The target was an ANTAR domain-containing protein from Blastococcus, of which the sequence used here may represent a single domain.

Target sequence: MVDPTGASEDEVAQLRRELGMVTRQAAHLERALASNRRIGVAVGIVMERHKVTADDAFGVLVKLSMERNEKLRDVAERIVGTGELPRPG

The site ran along a helical surface, from target E11 past L15, L19, A26, L29 and L33 to N36 and R37, and extended to the region around F58. The starting design was a 73-residue minibinder whose two helices lay against this surface.

Starting sequence: GKEIVKALAMAEARLKQIQVLAEKAIIILERPKPSEGRPKEVKIIKKILEEMRKLLEEAEKLFKKMEEMEEED

Predicted structure:
């Protein structure tokens, strides 16, 4: 007598595939957010170096981004990586 | 500025919760299979996936909001 345990295994296989899909989508988004996490760190560096509020520090990053035609996250990554602010002139 | 940092933290929290839920689901799926199948485990995994999808949608919405803030820069 054959029991339809194959249908249960089909459900498990489908759930494994769905779990994998959601996990991969989350991993992709996490990589994108990792660059944006550095924005928060860079804001903290600017806040401390210039003794300004977070909003003012964010404005400094925005201005640098516009002046250099760079994405904000790329400006932030450079500041975090060097620990230094570019000098305006 | 403070809004982007907050949105980032909220999105990262959702993604961390997805990782925790995924680990729980994997542990359940790695258990030895009884001959009767896994009706309880299947139900638990379906609930976990539903929660993971909800968290992912929330994180994607927060990420889109952060992109909109960056474009206004």
């Amino acid at each position: 007598m054959v029991d339809p345990t194959g249908a249960s295994e089909d459900e498990v296989a489908q759930l494994r595939r769905e779990l994998g899909m959601v996990t991969r989508q989350a991993a992709h988004l996490e990589r994108a957010l990792a660059s944006n996490r550095r924005i928060g760190v860079a804001v903290g560096i600017v806040m401390e170096r210039h003794k300004v509020t977070a909003d003012d520090a964010f404005g400094v990053l925005v201005k640098l981004s516009m002046e250099r035609n760079e994405k904000l996250r790329d400006v932030a990554e450079r500041i975090v990586g060097t620990g230094e602010l570019p000098r305006p002139g | 500025g403070k809004e982007i940092v907050k949105a980032l933290a909220m999105a990262e929290a959702r993604l961390k919760q997805i990782q925790v839920l995924a680990e729980k689901a994997i542990i359940i799926l790695e258990r030895p299979k009884p001959s009767e199948g896994r009706p309880k485990e299947v139900k638990i995994i379906k609930k976990i996936l539903e929660e993971m999808r909800k968290l992912l949608e929330e994180a994607e919405k927060l990420f889109k909001k952060m992109e909109e803030m960056e474009e206004e820069d």

All structures and judgments of binding described here were computed, and none was measured. Each step made replacements in the best design so far, called the template, and was compared with it. Replacements always refer to the binder.

The first step combined E12Q/I45M/M52L. Binder E12 had grazed target L33 and R37, I45 had rested on target L15, and M52 on target L19 and V22. The predicted effect was strongly negative, and the starting design remained the template. No reliable pose emerged, so the contacts offered no explanation.

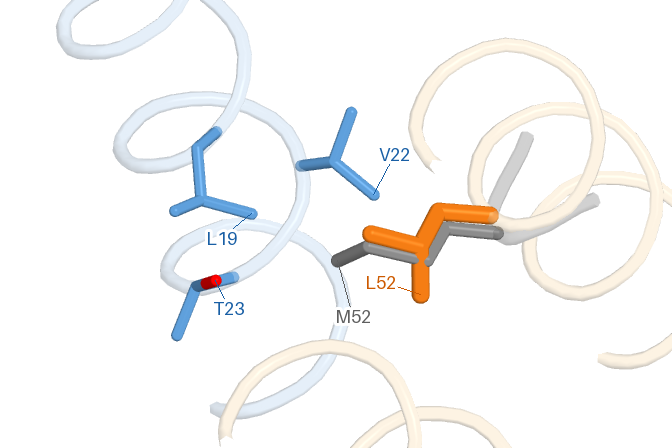
M52L overlaid on the earlier pose, with the old side chain gray, the new one orange and target L19, V22 and T23 blue. In every panel, a dashed line is a polar contact in that particular model; a bond that most other predictions lack is treated as absent in the text.

Next came I4F/A11I/K43G. Binder I4 had lain against target F58 and A11 against target L33, while K43 had no lasting contact. The variant scored above the template and replaced it. F4 reached target N36 and I39 as well as F58, I11 stayed on L33, and G43 remained unengaged. Binder E70 exchanged its contact with target L72 for a hydrogen bond to N36. The broad ring plausibly covered more of the patch than isoleucine could, although this step did not separate the three replacements.

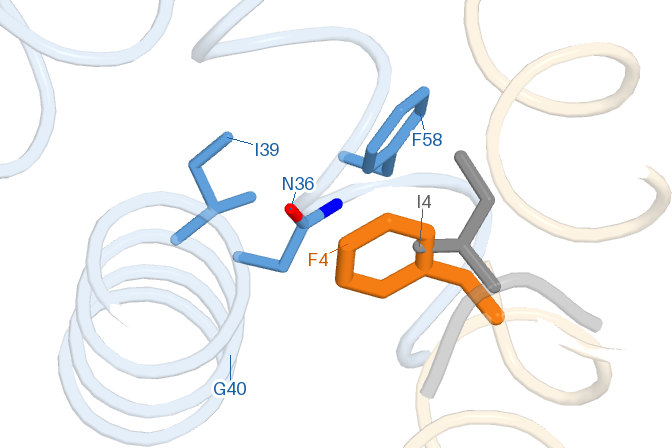
I4F beside target N36, I39, G40 and F58.

A7N altered an alanine that made no consistent contact with the target. It was predicted to be neutral and was not kept. Asparagine found no partner either, which probably explained the indifference.

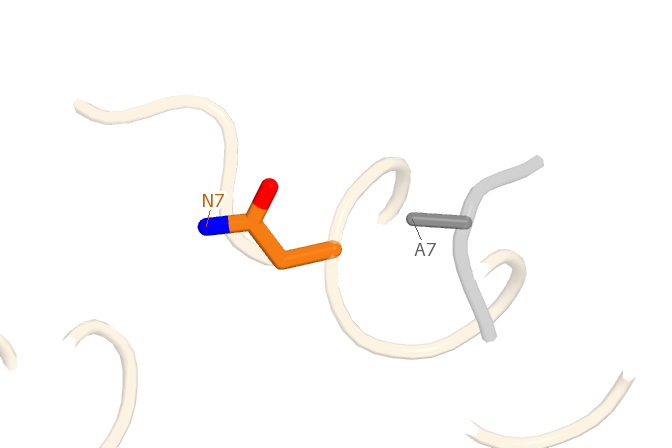
A7N, with no target residue near enough to be drawn.

K33Q concerned a loop lysine, also without a regular partner in the template. The variant scored about level, and lysine stayed. Glutamine only brushed target E9, apparently too lightly to matter.

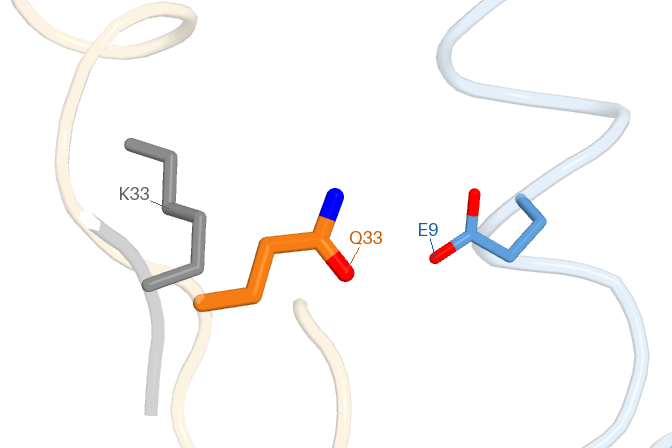
K33Q near target E9.

With F4L, leucine took the place of the ring spanning target N36, I39 and F58. The replacement was expected to hurt and was dropped. Leucine retained only F58, and hydrogen bonds from the binder's K2 backbone to target D55 and from its E70 to target N36 disappeared. This isolated change suggested that hydrophobicity alone was insufficient here, and that the ring's size or shape mattered.

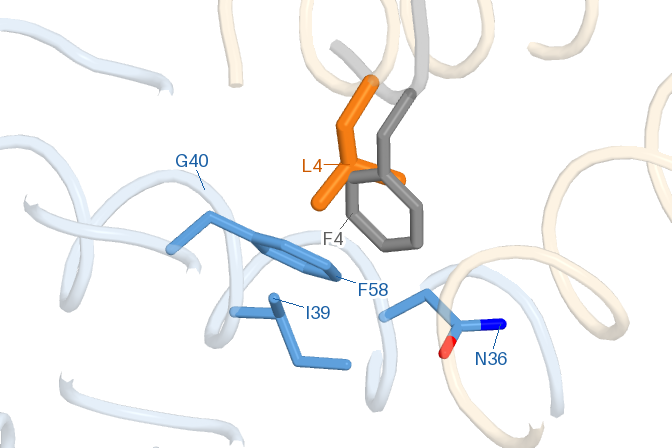
F4L against target N36, I39, G40 and F58.

F4H/L29Q/M52F changed the same ring together with binder L29, which had packed against target R16 and formed a backbone hydrogen bond with it, and M52, which had covered target L19 and V22. The combination scored far below the template and was discarded. It could not be placed with confidence, leaving the cause unresolved.

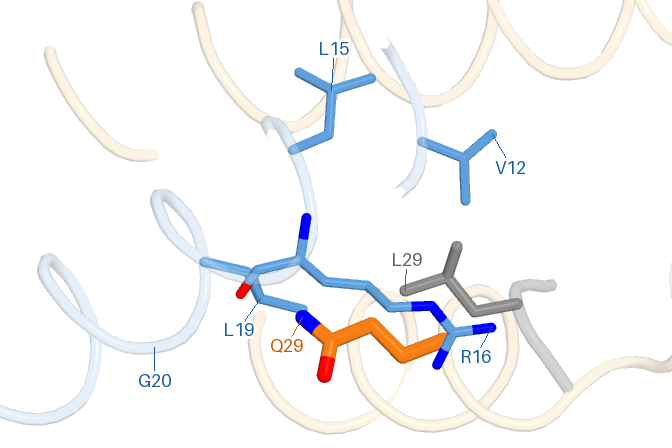
L29Q superimposed on the earlier pose, near target V12, L15, R16 and L19.

R38P removed a loop arginine lying close to the similarly charged target R16. The predicted effect was negligible, and the template stood. Proline just reached target A7; any relief of repulsion seemed to bring no net benefit.

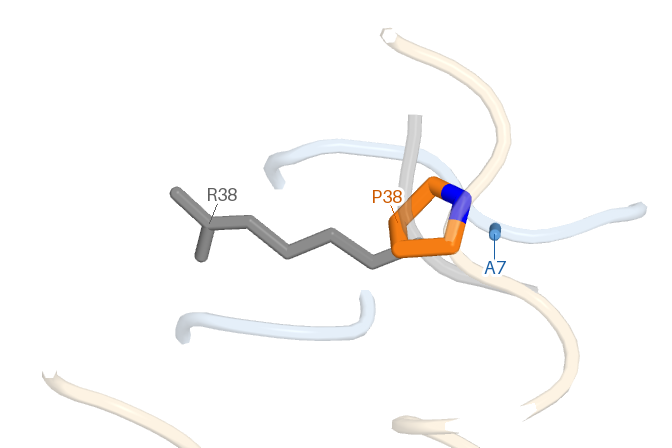
R38P near target A7, with the old binder laid onto the new pose.

In L8N/E12V/E60L, binder L8 had contacted target L33, N36 and R37, E12 had formed a salt bridge with R37, and E60 had skimmed target L29. The set was predicted to be deleterious and was rejected. N8 kept only L33 and V12 lost the bridge, while L60 settled on target L29. Giving up both contacts with R37 may have outweighed the added packing.

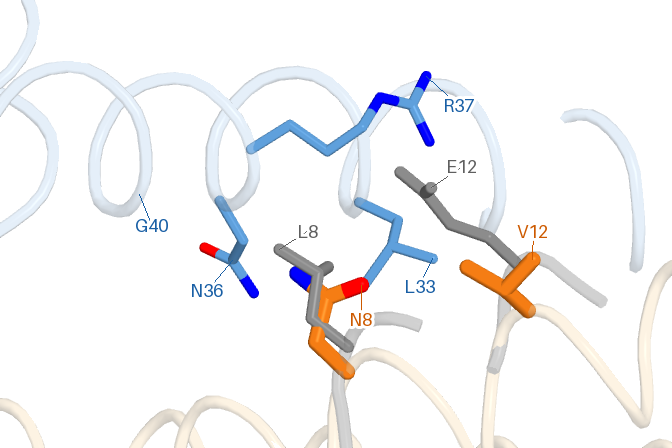
L8N/E12V facing target L33, N36, R37 and G40.

F4I/I18Q/A22G restored the original residue in place of the ring on target N36, I39 and F58. It also changed I18, which had rested on target A26, and A22, at the edge of target L19 and T23. The variant scored below the template and was set aside. I4 again held only F58, and Q18 and G22 made glancing contacts. Loss of the ring probably contributed, as with F4L.

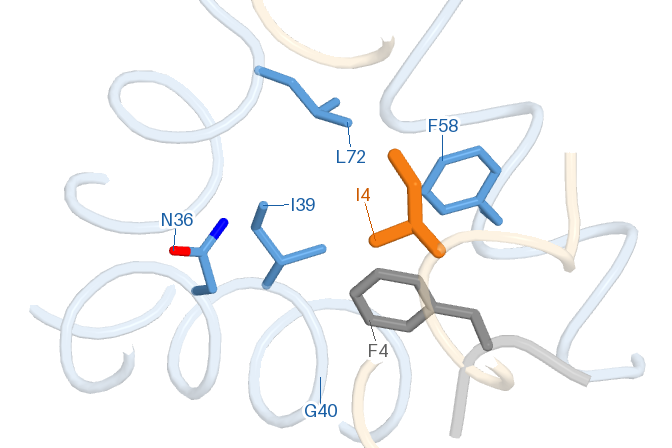
F4I among target N36, I39, F58 and L72.

The following step was A25V/A59G/E70L. Binder A25 had sat on target L19, A59 had lightly touched target L29, and E70 had hydrogen-bonded to target N36. The predicted effect was positive, and all three entered the template. L70 packed against target I39, F58 and L72, while V25 and G59 kept their predecessors' partners, and binder I11 and L15 gained contact with target L29. Leucine likely suited the nonpolar patch better than a carboxylate, though its contribution was not isolated.

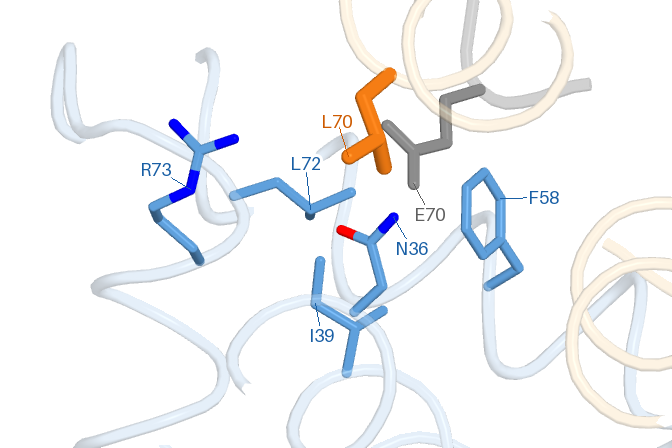
E70L with target N36, I39, F58, L72 and R73.

L15R/F63D/D73A involved binder L15, previously on target A26, L29 and E30; F63, on target L29, A32 and L33; and D73, which had grazed target M66. Together they were expected to hurt, and none was retained. R15 formed a salt bridge with target E30 but approached the positive R37, D63 kept only target L29, and A73 met target V62. Placing charges over this largely hydrophobic stretch presumably cost more than the bridge returned.

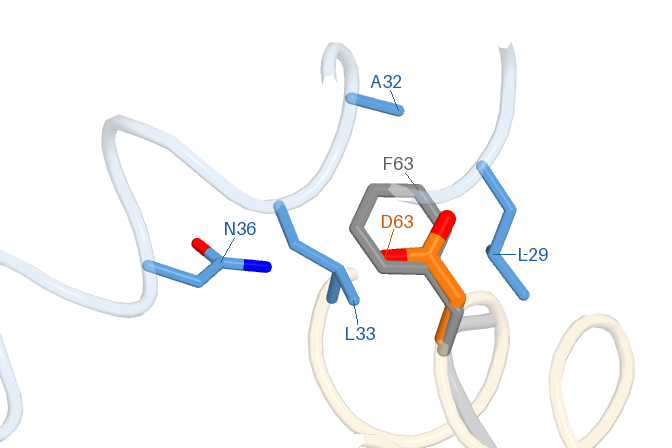
F63D opposite target L29, A32, L33 and N36.

Before S35V/L49Y/E67L, binder S35 had brushed target T5, and L49 had lain on target L15, E18 and L19. E67 had made a hydrogen bond to target N36 and a salt bridge to target R73. The result was predicted to be strongly deleterious, leaving the template unchanged. V35 had no stable partner and L67 lost both polar interactions, whereas Y49 kept its packing and hydrogen-bonded to the backbone of target L15. The lost interactions, tyrosine's bulk or both could have been responsible.

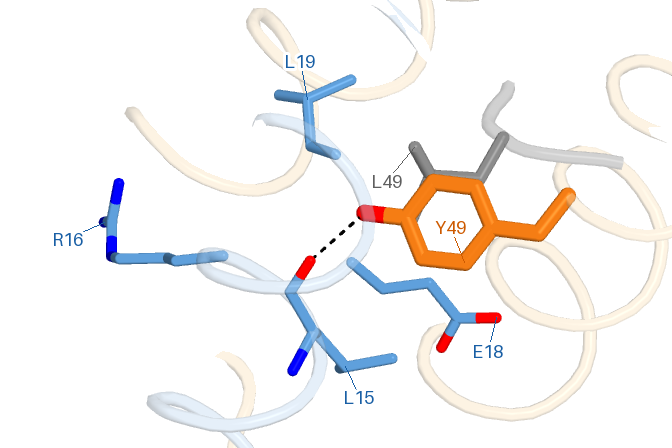
L49Y beside target L15, R16, E18 and L19.

R38P/I45V/E67L again replaced the glutamate linked to target N36 and R73, along with R38, now loosely touching target S8 and V12, and I45, on target L15. This variant scored below the template and was not adopted. P38 had no regular contact, V45 stayed on target L15, and L67 merely grazed N36. Since R38P had been neutral on an earlier template, the lost polar links or the shorter valine were likelier causes.

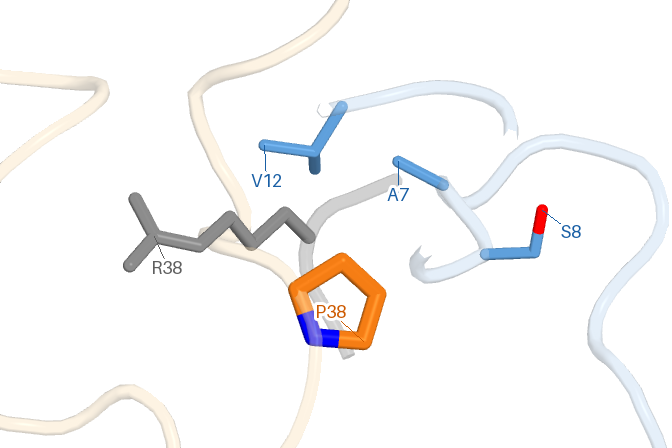
R38P near target A7, S8 and V12.

D73L changed only the binder's terminal aspartate, in marginal contact with target M66. It was predicted to be beneficial and was carried forward. Leucine packed against target F58 and V62, suggesting that a nonpolar terminus usefully extended coverage of that patch, despite a few contacts lost elsewhere.

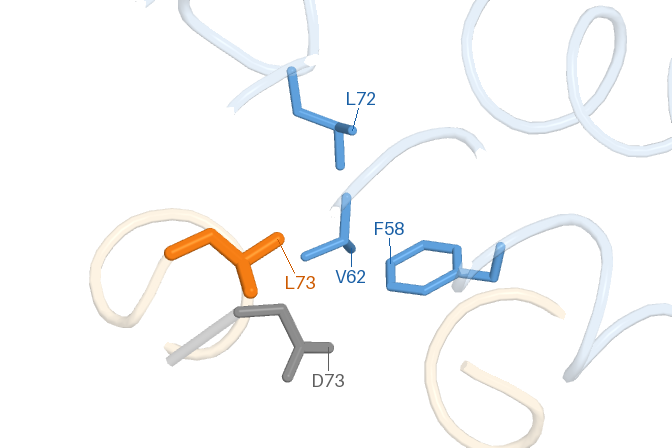
D73L with target F58, V62 and L72.

In V5L/E30D/V42I, binder V5 had skirted target V43, E30 had lacked a consistent partner, and V42 had rested on target E11 and L15. The predicted effect was neutral, so the template was retained. L5 packed against target G40 and V43, D30 formed a salt bridge with target R16, and I42 kept the same neighbors. The contacts did not explain why these additions brought no gain.

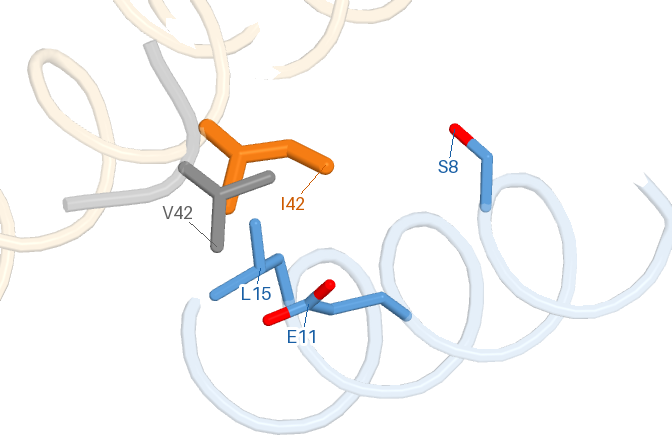
V42I alongside target S8, E11 and L15.

A22Y/I45V/E67R replaced the alanine bordering target L19 and T23, the isoleucine on target L15 and the glutamate engaging target N36 and R73. Its predicted effect was negative, and it was dropped. Y22 lay on target L19 and V45 kept its contact, but R67 found no partner and binder I18 left target A26. A positive side chain was probably ill suited near R73, although the other replacements may have contributed.

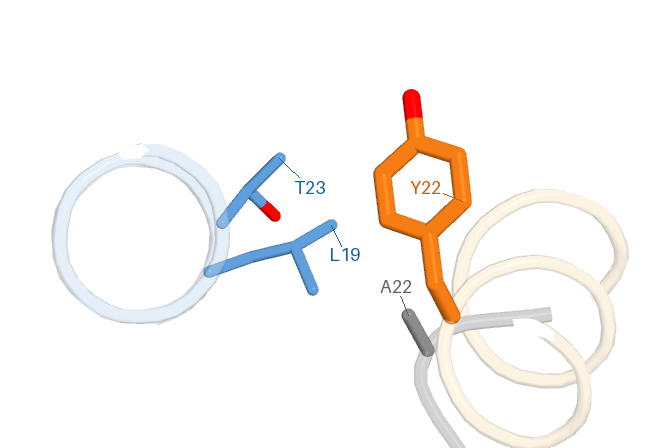
A22Y next to target L19 and T23.

F4M/L8Y/L56M altered the ring on target N36, I39 and F58, the leucine on target L33 and R37, and the leucine on target Q25 and A26. The combination was expected to hurt greatly and was rejected. Y8 added a hydrogen bond to R37 and M56 reached target L29, but M4 disengaged, and binder M66 and E67 lost their hold on N36. Loosening at this end of the interface was a plausible cause.

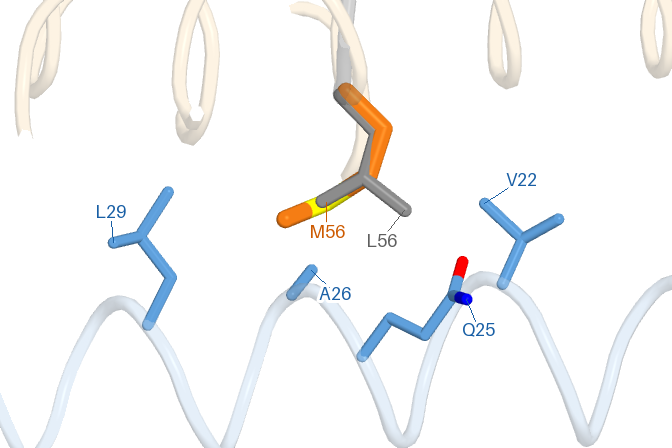
L56M near target V22, Q25, A26 and L29, with the old binder laid onto the new pose.

V42I was then made alone, at the valine on target E11 and L15. It scored about the same as the template and was not kept. Isoleucine touched the same residues, so its extra carbon appeared to add little.

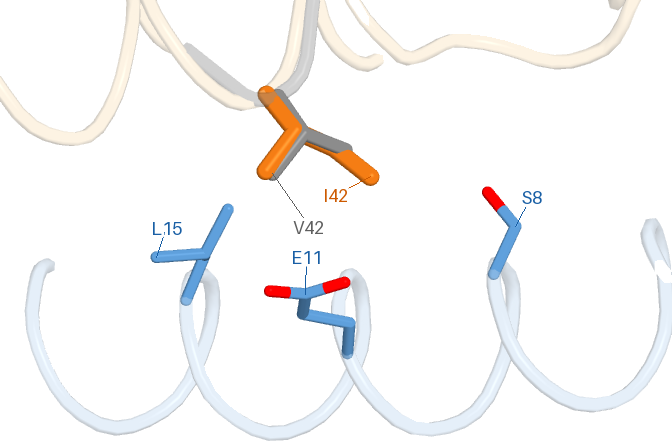
V42I with target S8, E11 and L15.

The best design therefore carried I4F/A11I/A25V/K43G/A59G/E70L/D73L. It scored far above the starting design, and its interface was predicted with confidence.

Final sequence: GKEFVKALAMIEARLKQIQVLAEKVIIILERPKPSEGRPKEVGIIKKILEEMRKLLEEGEKLFKKMEEMLEEL

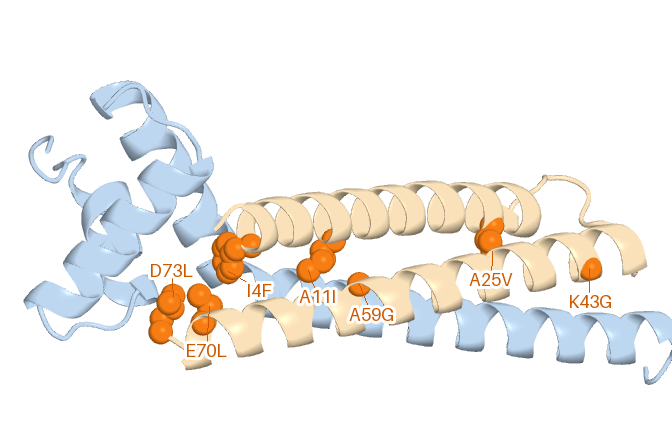
The final complex, with the target pale blue, the binder pale orange and side chains differing from the start as orange spheres.

The predictions favored nonpolar coverage of target I39, F58 and V62 by both ends of the binder. Phenylalanine at binder position 4 and leucine at 73 were each supported by a single replacement, and leucine at 70 only as part of a group. Along the target's helical surface, hydrophobic binder residues L8, I11, L15 and F63 covered the region around L29 and L33, while V25, I45, L49 and M52 covered the stretch from target L15 to V22. Complementary charges flanked this core, with binder E12, K46, R53 and E67 paired with target R37, E11, E18 and R73, respectively.

The predictions disfavored giving up the phenylalanine at position 4. On the less direct evidence of combined replacements, they also disfavored polar or charged residues at binder positions 8, 15 and 63, and loss of the glutamate at 67. The single replacements tried at positions 7, 33, 38 and 42 were tolerated without predicted benefit.